# Side-chain replacements in a minibinder against a bacterial aldolase

The target was 4-hydroxy-4-methyl-2-oxoglutarate aldolase from Zooshikella ganghwensis: MLFSTPDLCDQYDTLLQVIPPALKHFGGQTAFFGEIVTAKCFEDNSTVKSTLAEPGTGRVLVVDGGGSMRCALLGDQIATCAVENRWAGIIIYGCVRDVTILSTLPIGIMALAAHPRKSIRRGEGQKQLNINFAGASIQPGNYVYADENGAVVSAEKLPLTEKTSLAEKAPLDSR

The starting design was a 64-residue minibinder: MSDKSKIFIRIIKVLLEKIKEDIELLETGKLSPEEEAYLAKEIKQYAKQVVANLKLLEKSIKQQ

Predicted structure:
């Protein structure tokens, strides 16, 4: 493992916010990090779909879904699209579905719970705004680092050790 | 072919691309032993995911 969130907390404590430990992993990768893109929506996944259709290399989508336990904001089709667009991860304050398929994807996915019902698509929601994610204050361009212990947010990319630089998956041509 | 089967095929295609990319990085000869071990482990993970998606594809085809 190229980083651990406990080690990051020990080393960078004053630079980090911890996302409250209510999230579960649903994706095929339990360790991931990237530059945060934000979305806010309620029981409508239009903005989630449109954002993940953009190129996502080195980026993590963080969704304030209001904590709704009544429908899923992400399923297999949108998650597959995110993988095709090279997103490092997706973190949702809300629910997901198709969890057997999600677990096979080469992407980090964290959410509150599984829910079998799909959300609607009425074009509602906002992206790239400052959000409060379960008490963590998050701005677009912040960085998130996630593993089995949870997720932490920093204002800027952490000055990581050599061990963590490879997890970014940047082209090695500049080395 | 069903929509579910198409999803599994799309996932497998991306997994194979990621495996190829990691192999190409290994072939550069520019990585430390620790970086090589990390990529080998990552390739193994992608290969397991390919197998999982092939099992789901096979099941989906049988249900058509």
């Amino acid at each position: 493992m190229l980083f651990s969130t406990p080690d990051l907390c020990d080393q960078y404590d004053t630079l980090l916010q911890v996302i409250p430990p209510a999230l579960k992993h649903f994706g095929g990768q339990t360790a991931f990090f990237g530059e945060i893109v934000t979305a806010k929506c309620f029981e409508d996944n239009s903005t989630v779909k449109s954002t993940l259709a953009e190129p996502g290399t080195g980026r993590v989508l963080v969704v304030d879904g209001g904590g709704s336990m009544r429908c899923a904001l992400l399923g297999d089709q949108i998650a597959t699209c995110a993988v095709e667009n090279r997103w490092a991860g997706i973190i949702i304050y809300g629910c997901v579905r198709d969890v057997t398929i999600l677990s096979t994807l080469p992407i980090g996915i964290m959410a509150l719970a599984a829910h079998p019902r799909k959300s609607i698509r009425r074009g509602e929601g906002q992206k790239q705004l400052n959000i409060n994610f379960a008490g963590a204050s998050i701005q677009p361009g912040n960085y998130v680092y996630a593993d089995e212990n949870g997720a932490v947010v920093s204002a800027e990319k952490l000055p990581l050790t050599e061990k963590t630089s490879l997890a970014e998956k940047a082209p090695l041509d500049s080395r | 072919m069903s929509d579910k089967s198409k999803i599994f095929i799309r996932i497998i295609k991306v997994l194979l691309e990621k495996i190829k990319e990691d192999i190409e990085l290994l072939e550069t000869g520019k990585l430390s032993p620790e970086e090589e071990a990390y990529l080998a482990k990552e390739i193994k993970q992608y290969a397991k995911q390919v197998v999982a998606n092939l099992k789901l594809l096979e099941k989906s085809i049988k249900q058509q």

The site centred on the target helix bearing D76, Q77, T80, V83 and E84, the nearby R86, and the stretch from I101 to P106. Binder helix 1 lay across these elements, while helix 2 met target residues T104 to P106 and reached L2, G28 and L166.

All structures and outcomes came from computation, not experiment. Each candidate was made from, and compared with, the baseline, meaning the best design up to that point.

## 1. Y46E

Binder Y46, in helix 2, rested against target P106. The binder bearing Y46E underperformed the baseline in the prediction. Glutamate found no stable partner and the binder shifted, suggesting that the aromatic ring had helped to seat it.

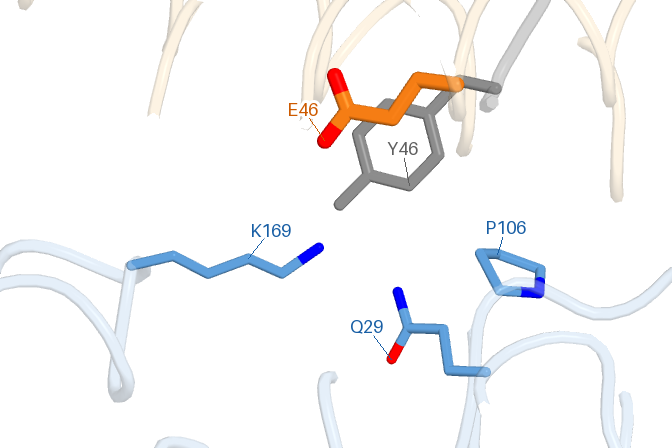
Y46E near target Q29, P106 and K169, with the old side chain gray, the new one orange and target residues blue. Here and below, any dashes link polar atoms that lie close in one sampled model; some don't hold up in repeat predictions, and the text doesn't count them.

## 2. K30W

K30, in the binder's loop, had no persistent contact with the target. According to the prediction, the K30W variant bound worse than the baseline. Tryptophan also found no partner, so the contacts did not explain the result.

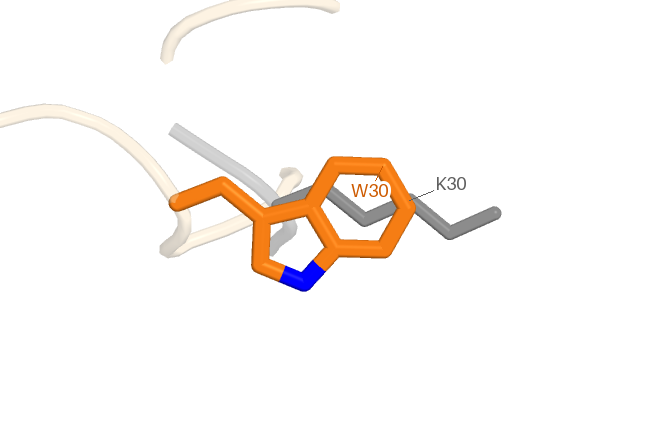
K30W, with no target residue close enough to be drawn.

## 3. V14L

Binder V14, in helix 1, lay against target V83 and E84. The expectation from modelling was that V14L weakened binding. Leucine retained V83 but lost E84, perhaps because a longer side chain fitted this spot less well.

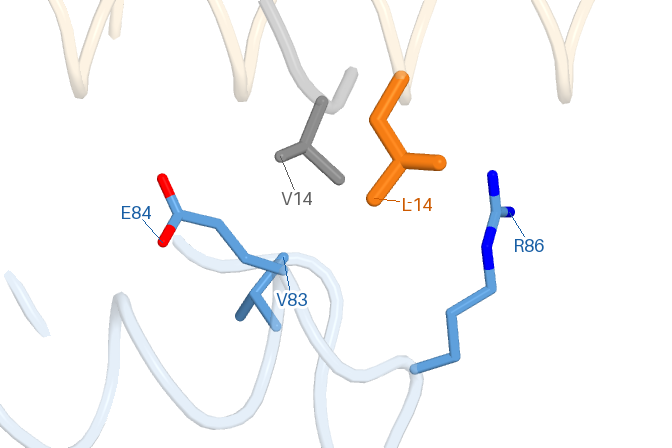
V14L with target V83, E84 and R86.

## 4. L15Q

Binder L15, in helix 1, touched target P106. Computed against the baseline, L15Q was negative for binding. Glutamine kept that contact and hydrogen-bonded to the backbone of target T104, but the salt bridge from binder K4 to target D76 disappeared. The new bond may not have repaid the cost of burying a polar amide.

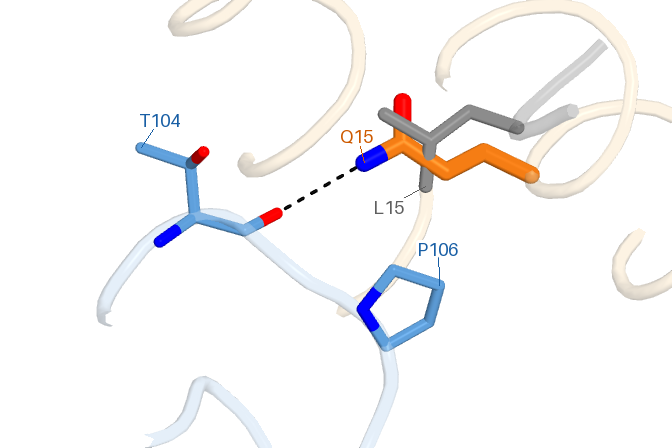
L15Q with target T104 and P106.

## 5. N53I

Binder N53, in helix 2, hydrogen-bonded to the backbone and side chain of target T104. For predicted binding, N53I was detrimental. Isoleucine still touched T104, but its side chain could form neither bond, which probably accounted for the decline.

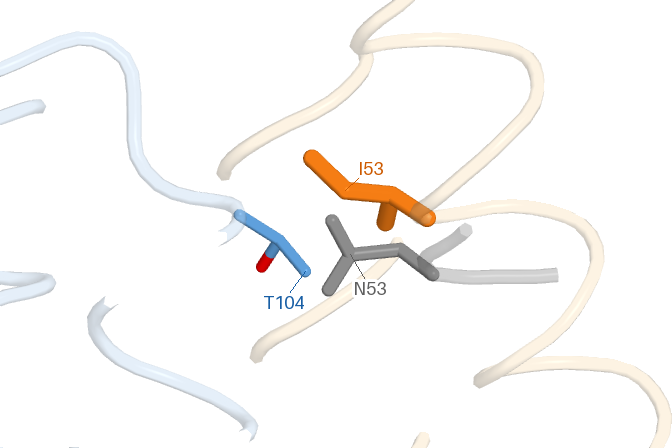
N53I with target T104.

## 6. E21L

Binder E21, in helix 1, formed a salt bridge with target R86. Against the baseline, E21L was predicted to yield a poorer binder. Leucine only grazed target S174, apparently too little to replace the charge pair.

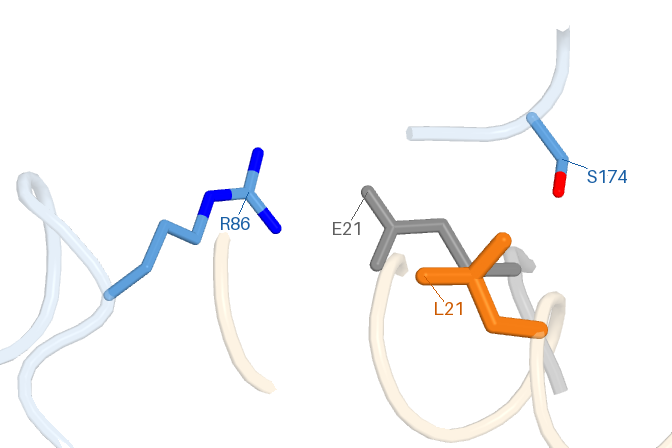
E21L with target R86 and S174.

## 7. R10Q

Binder R10, in helix 1, lay along target T80 and E84 and formed a salt bridge with the latter. The binder bearing R10Q fell short of the baseline in the model. Glutamine touched E84 and hydrogen-bonded to it, but lost T80. A shorter, neutral side chain seemed a weak substitute, even though binder D22 gained a salt bridge with target K169.

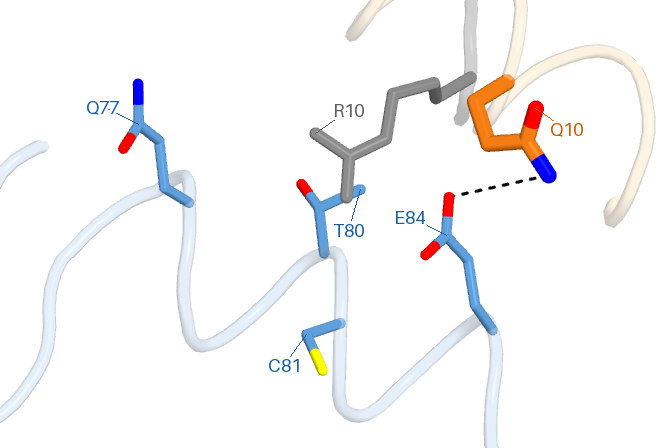
R10Q with target Q77, T80, C81 and E84.

## 8. Y46V

This replacement put valine in place of the helix 2 tyrosine that met target P106. According to the prediction, the Y46V variant bound far worse than the baseline. It could not be placed reliably on the target, so no new contacts could be assigned. Together with Y46E, this suggested that neither a small hydrophobic group nor an acid could stand in for tyrosine.

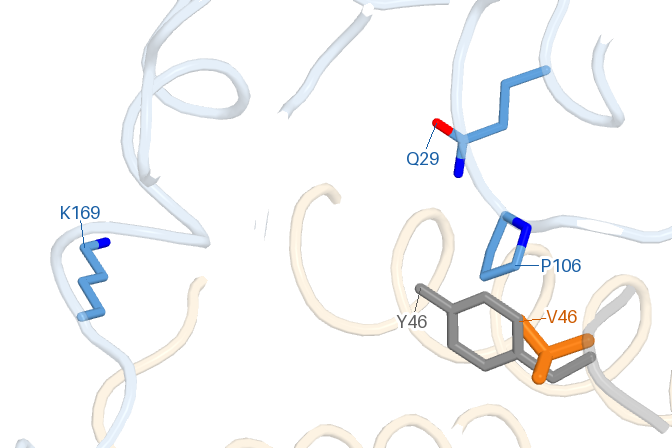
Y46V with target Q29, P106 and K169.

## 9. I7L

Binder I7, in helix 1, contacted target D76 and Q77. Modelling indicated that I7L strengthened binding, and this candidate became the baseline. Leucine kept those contacts and also reached target T80 and I101, probably because branching farther from the backbone suited the surface. Elsewhere, binder R10 gained a hydrogen bond to target Q77, and binder D22 and L25 engaged target K169.

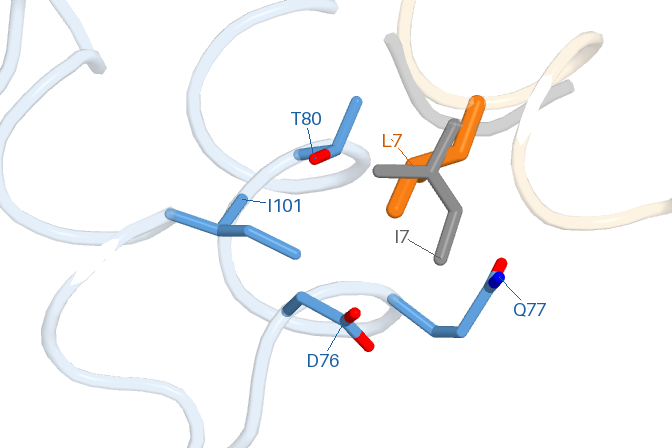
I7L with target D76, Q77, T80 and I101.

## 10. L39I

In the I7L baseline, binder L39 in helix 2 touched target L166. The computed outcome of L39I was essentially flat, and the replacement was not kept. Isoleucine made no lasting contact, and the salt bridges from binder D22 and E42 to target K169 were lost. These interactions therefore seemed to contribute little.

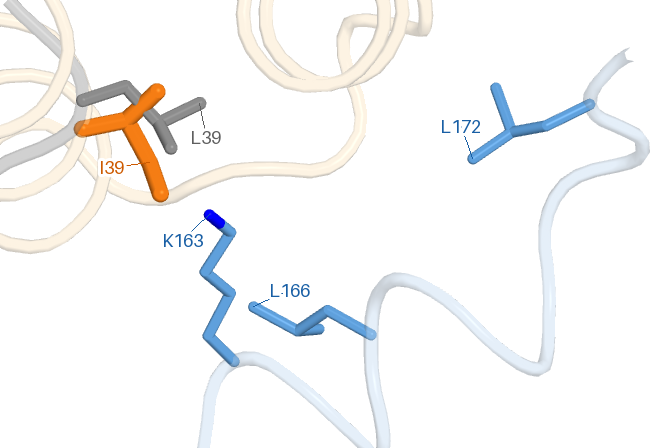
L39I with target K163, L166 and L172.

## 11. I11Y

Binder I11, in helix 1, sat against target T80 and L105. For predicted binding, I11Y was severely detrimental. No dependable arrangement of the complex emerged. A plausible reason was that tyrosine was too bulky for the space between these target residues.

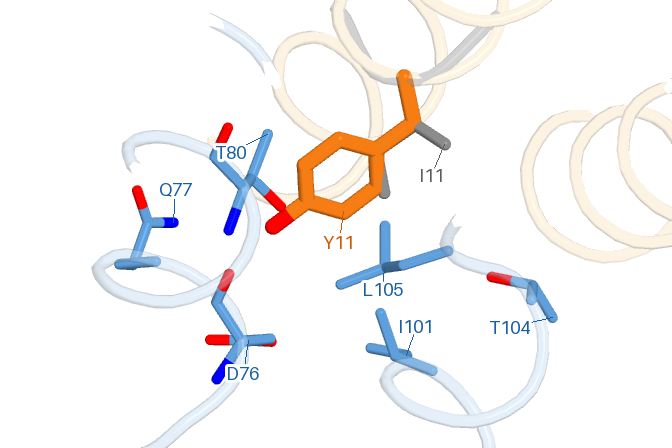
I11Y laid onto the earlier design's pose, with target D76, Q77, T80, I101, T104 and L105.

## 12. K18F

Binder K18, in helix 1, touched target P106 and held its positive charge close to that of target R86. Against the baseline, K18F was predicted to give a far better binder, and it was carried forward with I7L. Phenylalanine nestled against target V83, R86 and P106. The gain likely reflected both relief of charge repulsion and fuller coverage of a largely nonpolar patch.

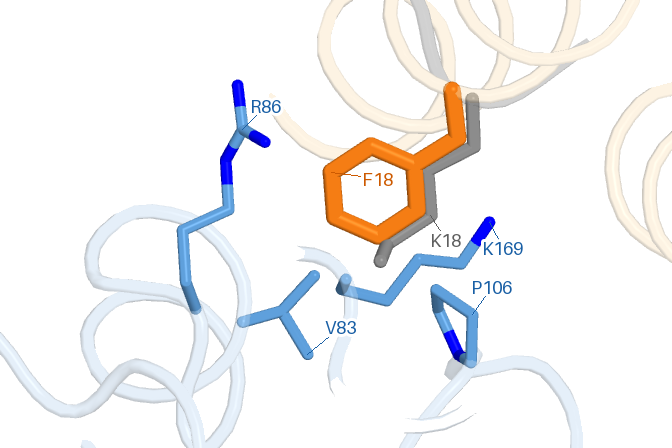
K18F with target V83, R86, P106 and K169.

## 13. E35Y

Binder E35, in helix 2, contacted target L166 and lay near the similarly charged target E162. The binder bearing E35Y was predicted to underperform the I7L/K18F baseline. Tyrosine merely brushed target L172, and binder V14 lost contact with target E84. The lost packing, including that with L166, may have outweighed any relief of repulsion.

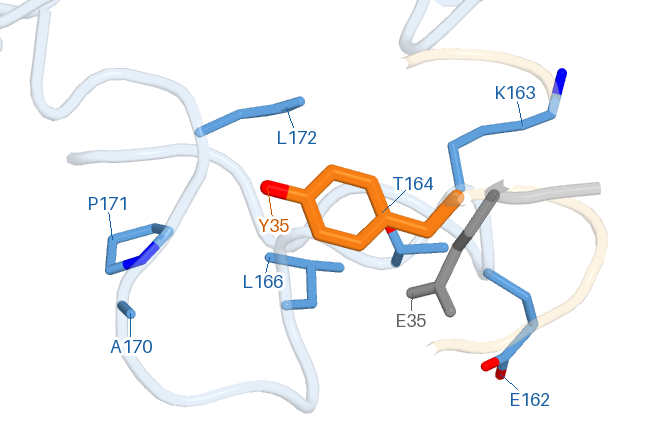
E35Y with nearby target residues, including E162, L166 and L172.

## 14. E34D

Binder E34, in helix 2, made only glancing contact with target K163. According to the prediction, the E34D variant bound about as well as the baseline, which was retained. Aspartate kept the charge and the marginal contact, consistent with a minor role for side-chain length here.

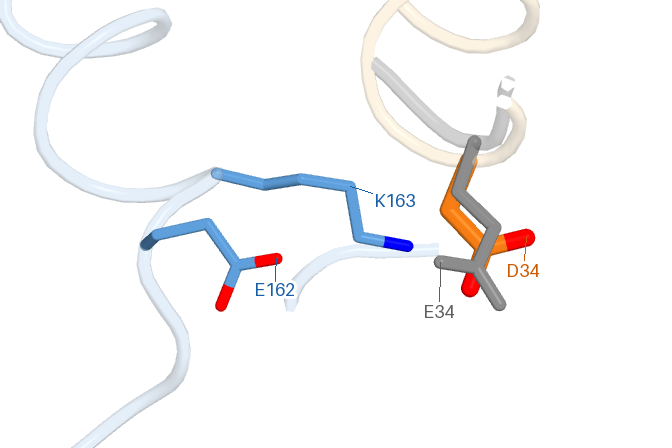
E34D with target E162 and K163.

## 15. L15F

This replacement put phenylalanine at binder position 15, where leucine adjoined target P106. Modelling indicated that L15F greatly weakened binding. The ring still met P106, but the binder shifted: its L7 and F8 lost target I101, and its I11 lost target T80. The added bulk probably displaced helix 1.

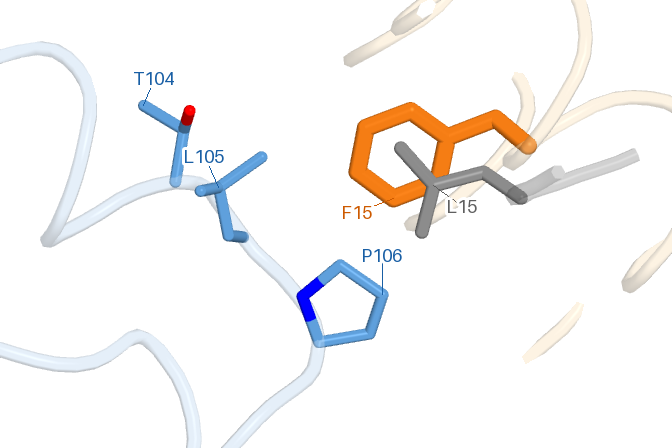
L15F with target T104, L105 and P106.

## 16. V14Y

Tyrosine replaced binder V14, which abutted target V83 and E84. Computed against the baseline, V14Y was strongly negative for binding. Tyrosine kept both contacts and hydrogen-bonded to E84, while helix 2 gained bonds to the target backbone. However, binder R10 and I11 lost target T80, and binder D22 lost target K169. As with V14L, a larger side chain appeared to spoil the fit.

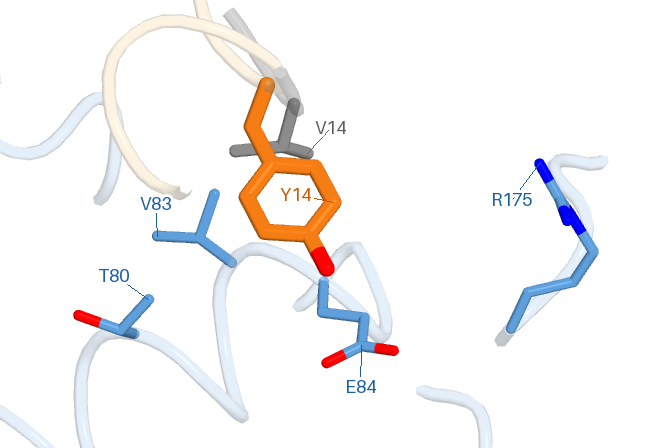
V14Y with target T80, V83, E84 and R175.

## Final design and target preferences

The best design, predicted to bind far better than the start, was I7L/K18F: MSDKSKLFIRIIKVLLEFIKEDIELLETGKLSPEEEAYLAKEIKQYAKQVVANLKLLEKSIKQQ

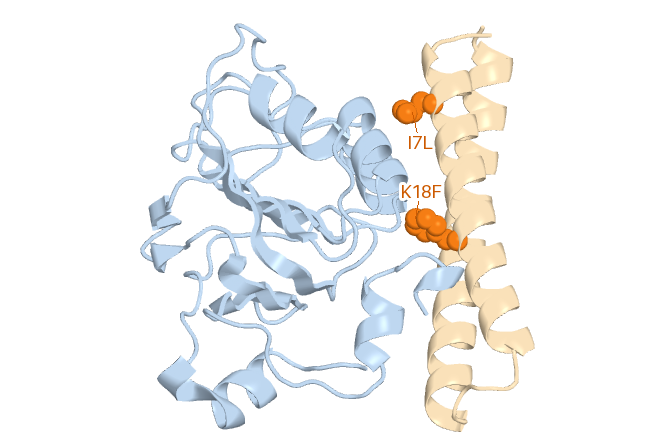
The final complex, with the target pale blue, the binder pale orange and the I7L/K18F side chains as orange spheres.

The predictions favored a closely fitted hydrophobic face on binder helix 1. Leucine at position 7 spanned target D76, Q77, T80 and I101, and phenylalanine at position 18 covered target V83, R86 and P106. Between them, the aliphatic I11, V14 and L15 were preferred to every alternative tried.

Around this face, the predictions favored complementary charges, with binder R10 opposite target E84 and binder E21 opposite target R86. On helix 2, they favored tyrosine at position 46 against target P106 and a hydrogen-bonding asparagine at position 53 beside target T104. Binder positions 34 and 39 tolerated conservative replacements, whereas large aromatics at 30 and 35 fared worse.

The features to avoid in the binder, by these predictions, were extra bulk at positions 11, 14 and 15, a polar amide at 15, loss of the ring at 46, removal of the charge pairs or hydrogen bonds at 10, 21 and 53, and a positive charge at 18 next to target R86.